Designing a nanobody against a stress responsive protein from Bacteroidota

A glutamate projects from a helix of the target, a stress responsive protein from Bacteroidota, just beyond a pair of leucines. Lysines flank this stretch, so a binder meets a small hydrophobic patch with a charged rim.

Target sequence: MVQHIVMWKLNDSLEGKNKETLGKELKSQLLLLKEKIKEIVTLEVGLNSAYPERNHDIVLVITFKNFADLDVYAKHPEHVKVVEFVRSITHSRSAVDYEY

Starting nanobody (VHH): QVQLQESGGGLVQAGGSLRLSCAASGRTFSIEVIGWFRKAPGKEREFVAAIGMDVDIPYYADSVKGRFAFSRDNAKNTVYLQMNSLKPEDTAVYYCVALPSGPGPGSTGRAYSYWGQGTQVTVSS

Folding the sequences together gives this model.
């Protein structure tokens, strides 16, 4: 199994939407990927609830069968659309990918 | 558990309109996203439209944007898909889907979505 974990820091606003709204929009789009991309085994999304000064704002946790399926996900057209949105609303990204 | 019941499908001529309904029951308080997917013969399941329950902002597939309109009635736990300017390529079984926010009792990662039985939409030329 492969664990894919990504954390982001959200921008303060975009086009009149505040940070909280942007986070909920991203969460919805990320959750929908579970049904759009068959290679995803499990998917969880969390909005940060504590220590906003030191923590990231949102986390994505995905499992795949192997690194080949992670690569299919990374190149999937539906994932690419979400990446475009992420780039417009975030200023920091941290990630780990590991086999377990 | 969440149960989803679709209605409103049928046969319509190209350029026509239909309104699909999806009534949700059971543990509906846990739904984070609710929406529509469709499956045509010989094609993979395709996303159509969805709404995030907390922000009330609809999302559409490019192929239906401007023609389909998503709405909901929170008092009835019901979502609607108004389908206008229908084309033969819109022919499919339309499924309502609900995605809970986090782990519920007995949840598994793969089975963490609820699907309706589907309603057939057929668009003739």
């Amino acid at each position: 199994m492969v664990q894919h974990i990504v954390m982001w820091k959200l921008n303060d606003s975009l086009e009149g939407k505040n940070k909280e709204t942007l986070g909920k929009e991203l969460k919805s789009q990320l959750l929908l990927l579970k049904e759009k991309i068959k290679e995803i085994v499990t998917l969880e999304v969390g909005l940060n609830s504590a220590y906003p000064e030191r923590n990231h704002d949102i986390v994505l946790v995905i499992t795949f069968k192997n690194f080949a399926d992670l690569d299919v996900y990374a190149k999937h057209p539906e994932h690419v659309k979400v990446v475009e949105f992420v780039r417009s609303i975030t200023h920091s990204r941290s990630a780990v990918d590991y086999e377990y | 558990q969440v149960q989803l019941q679709e209605s409103g499908g049928g046969l319509v001529q190209a350029g026509g309109s239909l309104r699909l309904s999806c009534a949700a029951s059971g543990r509906t308080f846990s739904i984070e996203v609710i929406g529509w997917f469709r499956k045509a013969p010989g094609k993979e399941r395709e996303f159509v439209a969805a709404i995030g329950m907390d922000v009330d902002i609809p999302y559409y597939a490019d192929s239906v944007k401007g023609r389909f309109a998503f709405s909901r009635d929170n008092a009835k736990n019901t979502v609607y898909l108004q389908m206008n300017s229908l084309k033969p390529e819109d022919t499919a079984v339309y499924y309502c889907v609900a995605l809970p926010s986090g782990p519920g009792p007995g949840s598994t990662g793969r089975a963490y979505s609820y699907w309706g039985q589907g309603t057939q939409v057929t668009v003739s030329s």

Numbering runs sequentially along each chain and follows no antibody scheme. Every structure and every verdict on binding here comes from prediction, and none has been measured.

In the starting model, that glutamate, E35, is surrounded by binder F37, R45, L99, S113 and W115. The target leucines, L31 and L32, are covered by binder residues including V33, F47, A50 and L99, while CDR2 lies along target K24, E25, S28 and Q29. Each candidate is made from, and compared with, the best design so far, called the baseline.

1. S101->I reduces predicted binding. The CDR3 serine forms a hydrogen bond with target K27, whereas isoleucine finds no lasting contact. Losing a polar partner for the lysine is a plausible cost, and the starting design remains the baseline.

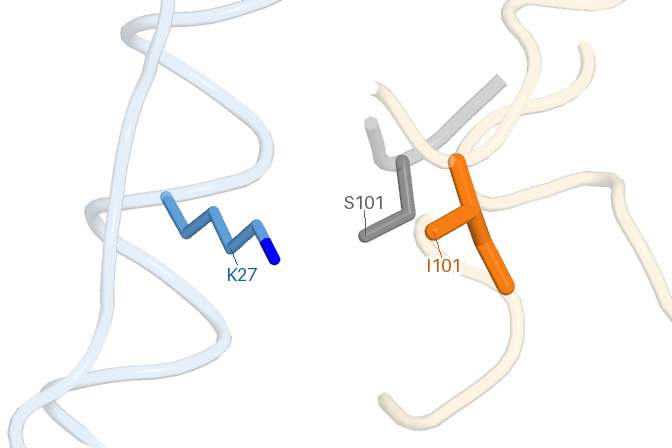
S101->I beside target K27, with the old side chain in gray, the new one in orange and the target in blue. These views use one predicted model apiece and draw its polar contacts as dashes; some don't hold up in repeat predictions, and the text doesn't count them.

2. I57->W + L99->I + R110->I improves predicted binding. In CDR3, position 99 trades contact with target L31 and E35 for L31 and L32, which may suit a hydrophobic side chain better. Position 57 in CDR2 leaves target E25, position 110 in CDR3 loses a faint contact with target T42, and binder Y59 comes away from target S28. No substitution can be credited alone, and all three enter the baseline.

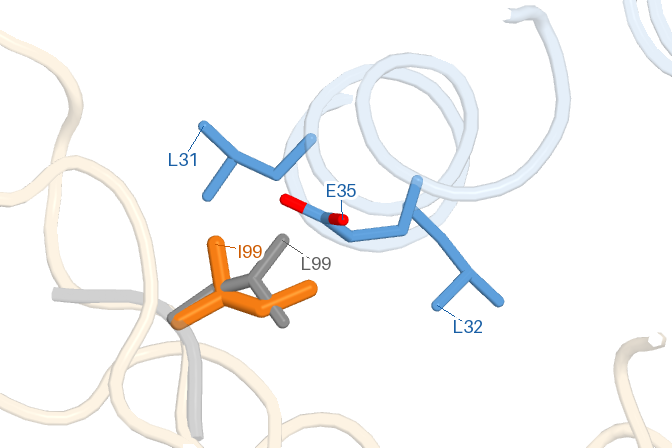
L99->I with target L31, L32 and E35.

3. V33->Y + Y59->R + G104->Y sends computed binding sharply down. In the baseline, V33 of CDR1 sits against target S28, L31 and L32, Y59 of CDR2 meets target Q29, and G104 of CDR3 grazes target E44. The candidate cannot be placed reliably on the target, so its contacts are unknown. Tyrosine may crowd the valine's space, but any of the substitutions could be responsible, and none is kept.

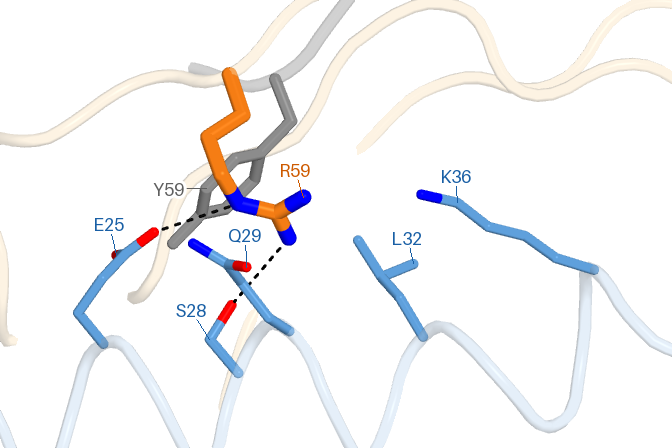
Y59->R with target E25, S28, Q29, L32 and K36.

4. P100->K outperforms the baseline in silico. The proline only brushes target L31, and the lysine has no steady partner. Elsewhere in CDR3, however, S101 now meets target L31, and A111 settles against target L43 with a hydrogen bond between their backbones, although binder E32 loses its packing against target K27. Removing the rigid proline may let the loop reach this target strand. K100 is carried forward.

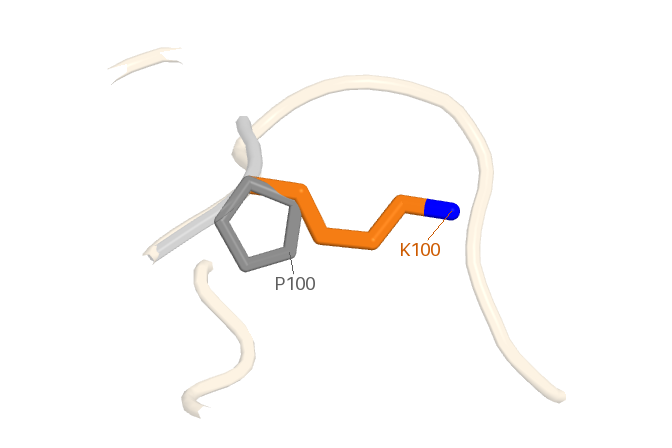
P100->K, with no target residue near enough to be drawn.

5. Y59->F + S113->E greatly reduces predicted binding. Without its hydroxyl, position 59 loses the hydrogen bond it makes in this baseline to the backbone of target E25, though the ring keeps target S28 and Q29 and adds L32. In CDR3, S113 gives up a hydrogen bond to target E35, and the new glutamate pairs with target K34 while bringing a like charge close to E35. Binder I110 and A111 also lose packing on the strand. Either substitution could be costly, and both are dropped.

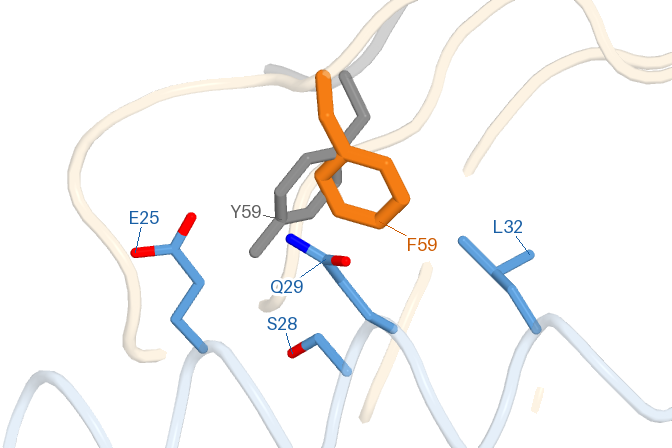
Y59->F with target E25, S28, Q29 and L32.

6. With S113->N, computed binding goes far down. Asparagine preserves both the hydrogen bond and the packing with target E35, so that bond is evidently not enough. Binder S101, I110 and A111 lose their packing against target L31, T42 and L43 respectively, and I110 shifts to target E44. The larger side chain may displace CDR3, and serine stays.

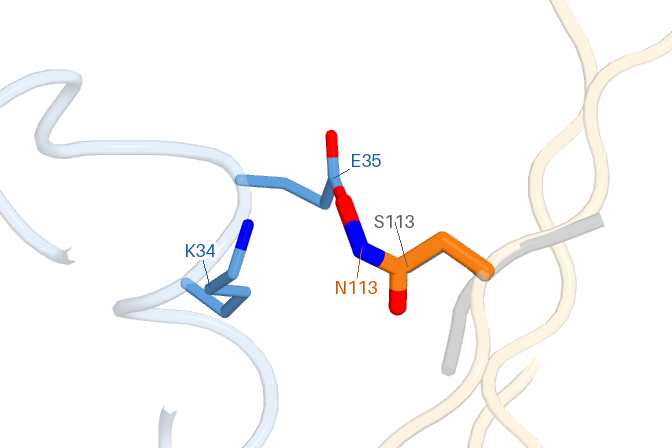
S113->N with target K34 and E35.

7. G109->S + I110->R underperforms badly in silico. The restored arginine leaves target T42 for a salt bridge with target E44, position 109 remains at the fringe of the interface, and binder W57 gains target F85. These contacts do not readily explain the loss. The loop may need glycine's flexibility or isoleucine's fit on the strand, and the baseline keeps both.

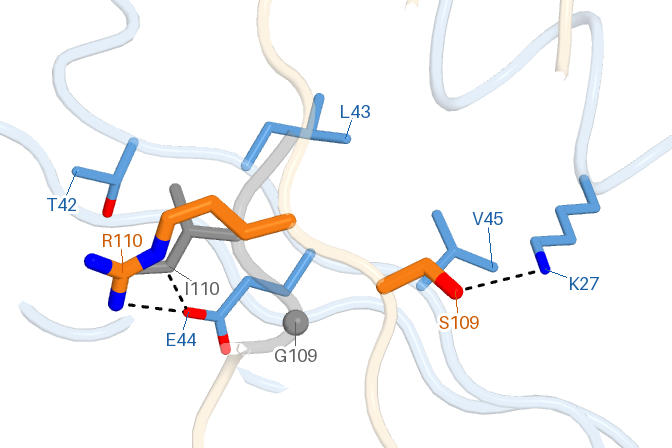
G109->S + I110->R with target K27, T42, L43, E44 and V45.

8. D54->M + A111->K cuts predicted binding severely. In the baseline, D54 of CDR2 rests against target K24, and A111 pairs backbone to backbone with target L43. The candidate has no dependable binding arrangement. A long lysine may not fit where the backbones approach so closely, but its effect cannot be separated from the methionine's. Neither is retained.

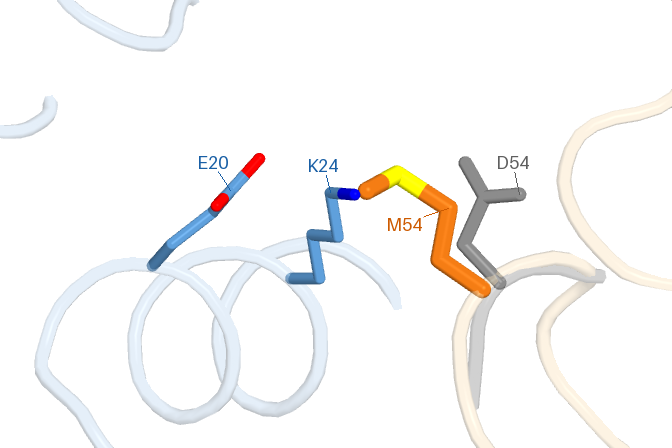
D54->M with target E20 and K24, the candidate laid onto the earlier design's pose.

9. With I99->M + S101->D, computed binding goes down. Methionine keeps both target leucines and also reaches target E35, while aspartate exchanges serine's contact with target L31 for a salt bridge to target K27. A charge beside the hydrophobic patch may cost more in lost hydration than it returns, or the flexible methionine may fit less well. The baseline stands.

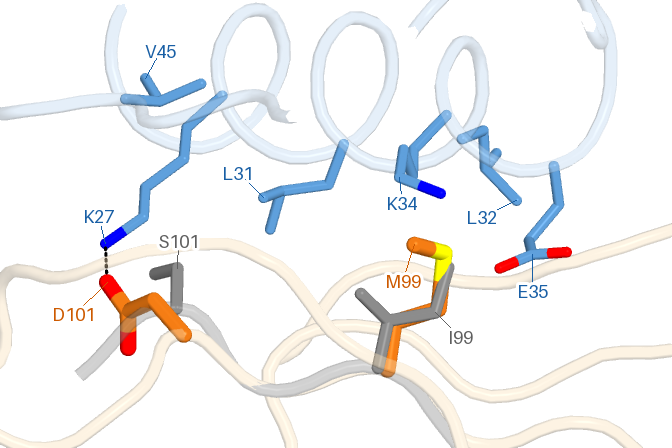
I99->M + S101->D with target K27, L31, L32 and E35 among the residues drawn.

10. G52->Y strongly reduces predicted binding. This CDR2 glycine scarcely reaches target S28, whereas tyrosine lies against target K24, K27 and S28. Meanwhile binder D62 loses its salt bridge with target K81, and binder S101 loses target L31. The ring may gain its local contacts by nudging the rest of the nanobody out of place, and it is not adopted.

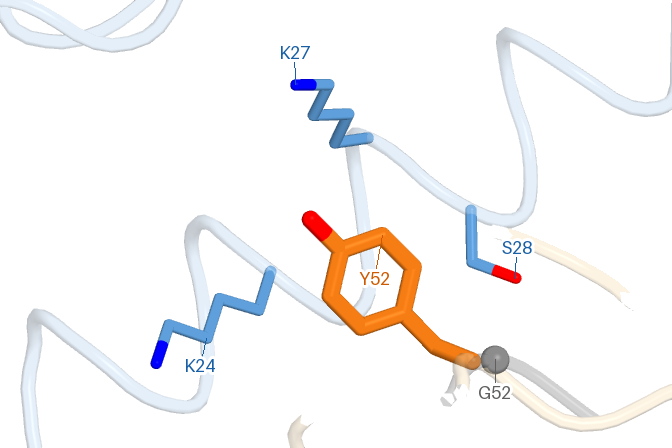
G52->Y with target K24, K27 and S28.

11. S113->E falls far short of the baseline in silico. As in candidate 5, the hydrogen bond to target E35 gives way to a salt bridge with target K34 and a close approach of like charges. Binder S101 and I110 also lose target L31 and T42. This substitution is therefore damaging without Y59->F. Since neutral asparagine also fares poorly, size is a likely common cause, with repulsion perhaps adding to it. S113 remains.

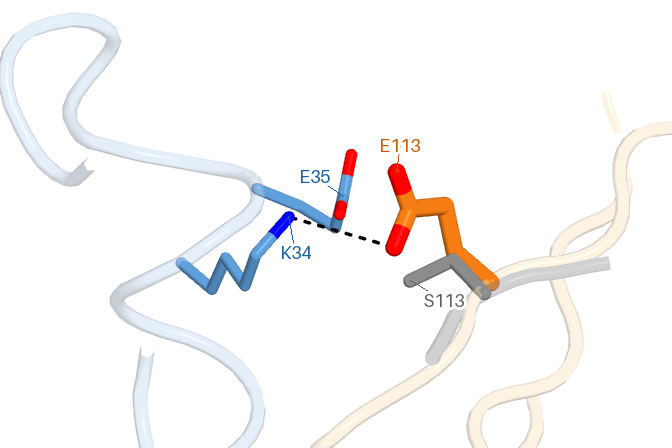
S113->E with target K34 and E35.

12. D54->S leaves predicted binding essentially unchanged. Serine lies against target K24 as aspartate does, while binder V55 and S101 lose contact with target E25 and L31. The negative charge at position 54 appears dispensable, but with no gain the baseline keeps aspartate.

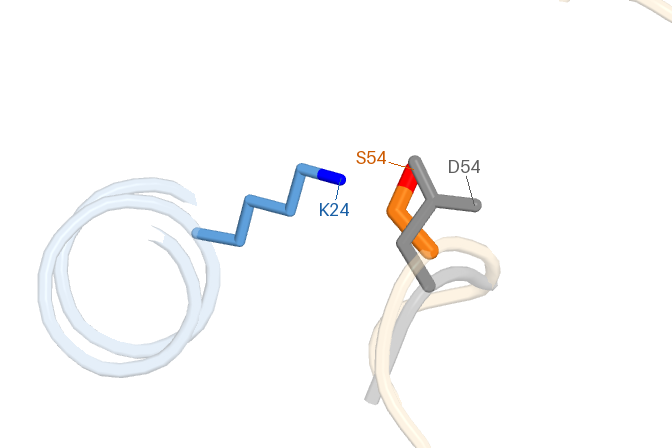
D54->S with target K24.

13. V33->G + Y59->F drives computed binding steeply down. No trustworthy complex emerges. Glycine removes the side chain that covers target S28, L31 and L32, and phenylalanine removes the hydroxyl that bonds to the backbone of target E25. Together with candidate 3, this suggests that position 33 needs a valine-sized group, although both candidates also alter Y59. Both substitutions are discarded.

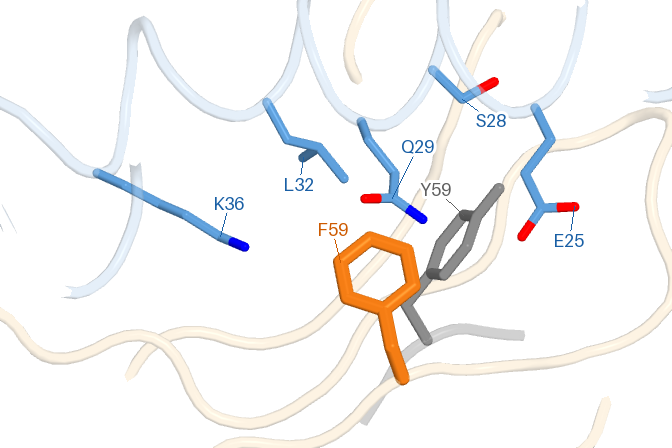
Y59->F with target E25, S28, Q29, L32 and K36.

14. With E32->D + P105->G, computed binding goes up. The shorter acid in CDR1 keeps the salt bridge to target K27 and the contact with target L31, while position 105 in CDR3 has no stable target contact before or after. The contacts do not explain the gain, which might come from a less mobile salt bridge or a more relaxed loop. Both substitutions join the baseline.

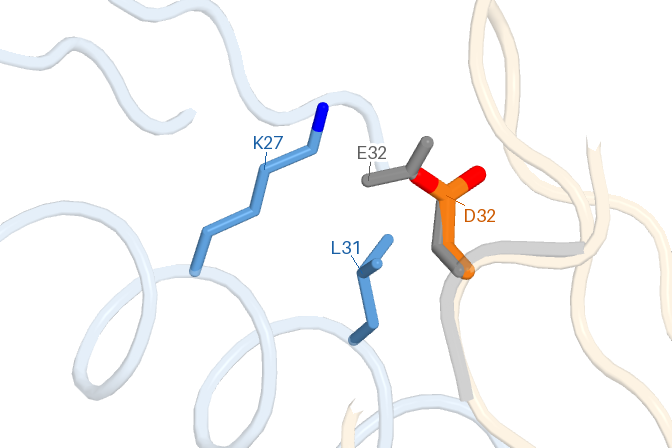
E32->D with target K27 and L31.

15. D32->I + G52->N + V55->Y underperforms in silico. Isoleucine keeps target L31 but cannot pair with target K27. In CDR2, N52 and Y55 add hydrogen bonds to target S28 and K24, yet position 55 loses target E25, binder V33 loses target L31, and binder D54 loses target K24. The new bonds may not repay the missing salt bridge and packing, and the baseline is retained.

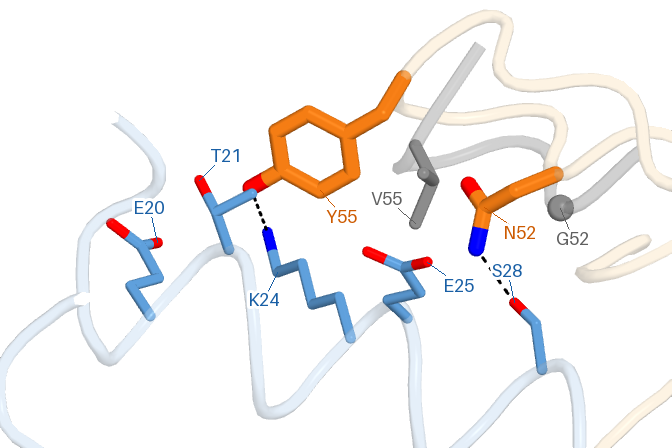
G52->N + V55->Y with target E20, T21, K24, E25 and S28.

16. S113->E, now on the baseline carrying D32 and G105, again reduces predicted binding by a wide margin. Glutamate pairs with target K34 but sits near the negative charge of target E35, in place of serine's hydrogen bond. This time no other contacts are lost, which points to a local mismatch. Serine is kept.

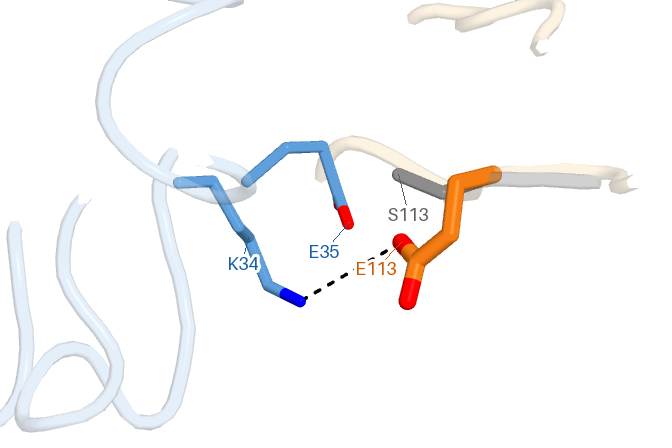
S113->E beside target K34 and E35.

17. I34->V + M53->W + V55->I performs about level with the baseline in silico. Binder positions 34 and 53 make no persistent target contact in either form, and I55 meets target K24 and E25 as valine does. Binder F37 takes over target L32 from F47, W57 gains target L22 and F85, and Y59 loses target S28. These shifts seem to balance, and none of the substitutions is carried forward.

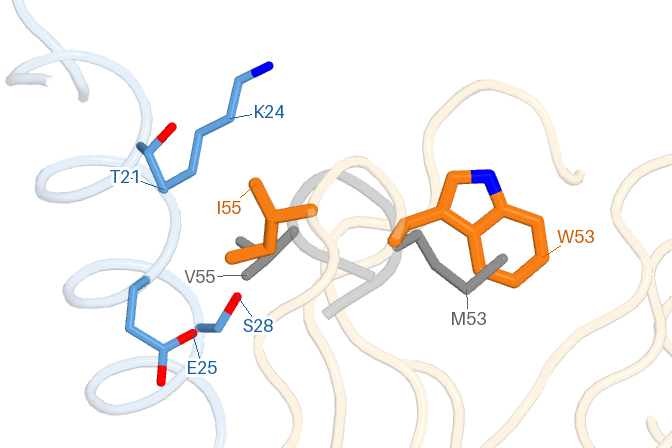
M53->W + V55->I with target T21, K24, E25 and S28.

The best design is candidate 14, whose predicted binding is greatly improved over the start. It carries E32->D + I57->W + L99->I + P100->K + P105->G + R110->I.

Final sequence: QVQLQESGGGLVQAGGSLRLSCAASGRTFSIDVIGWFRKAPGKEREFVAAIGMDVDWPYYADSVKGRFAFSRDNAKNTVYLQMNSLKPEDTAVYYCVAIKSGPGGGSTGIAYSYWGQGTQVTVSS

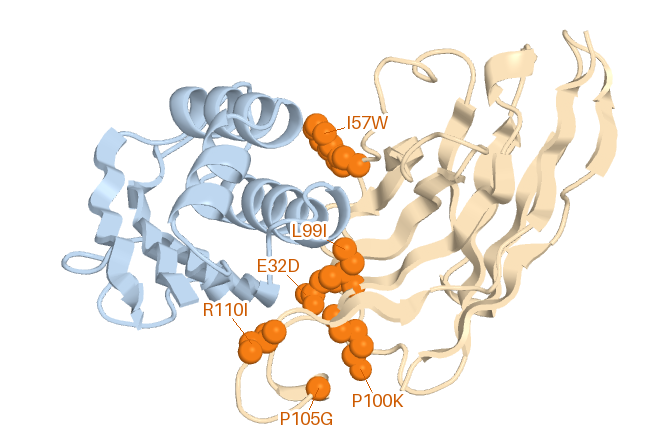
The whole final complex, with the target in pale blue, the binder in pale orange and the side chains that differ from the start as orange spheres.

The predictions favor a binder that covers target L31 and L32 with compact hydrophobic side chains, V33, A50 and I99, supported by F47. Around target E35, they favor the small hydroxyl of S113, the best-supported preference here, set among binder F37, R45 and W115, which remain untested. At the rim, the favored design pairs an acid at binder position 32 with target K27 and binder E44 with target K38, and lays Y59 across target S28 and Q29. In CDR3, it has a small neutral S101 and no proline at position 100, with I110 and A111 against target T42 and L43. Binder positions 54 and 55 appear to tolerate modest changes.

The predictions disfavor a larger or acidic residue at binder position 113, a bulky ring at 52 and isoleucine at 101. Less certainly, since the evidence comes from combined substitutions, they disfavor resizing V33 or putting long basic side chains at 110 and 111. A new salt bridge or hydrogen bond is not enough to raise computed binding on this target, and each must be weighed against the fit it disturbs.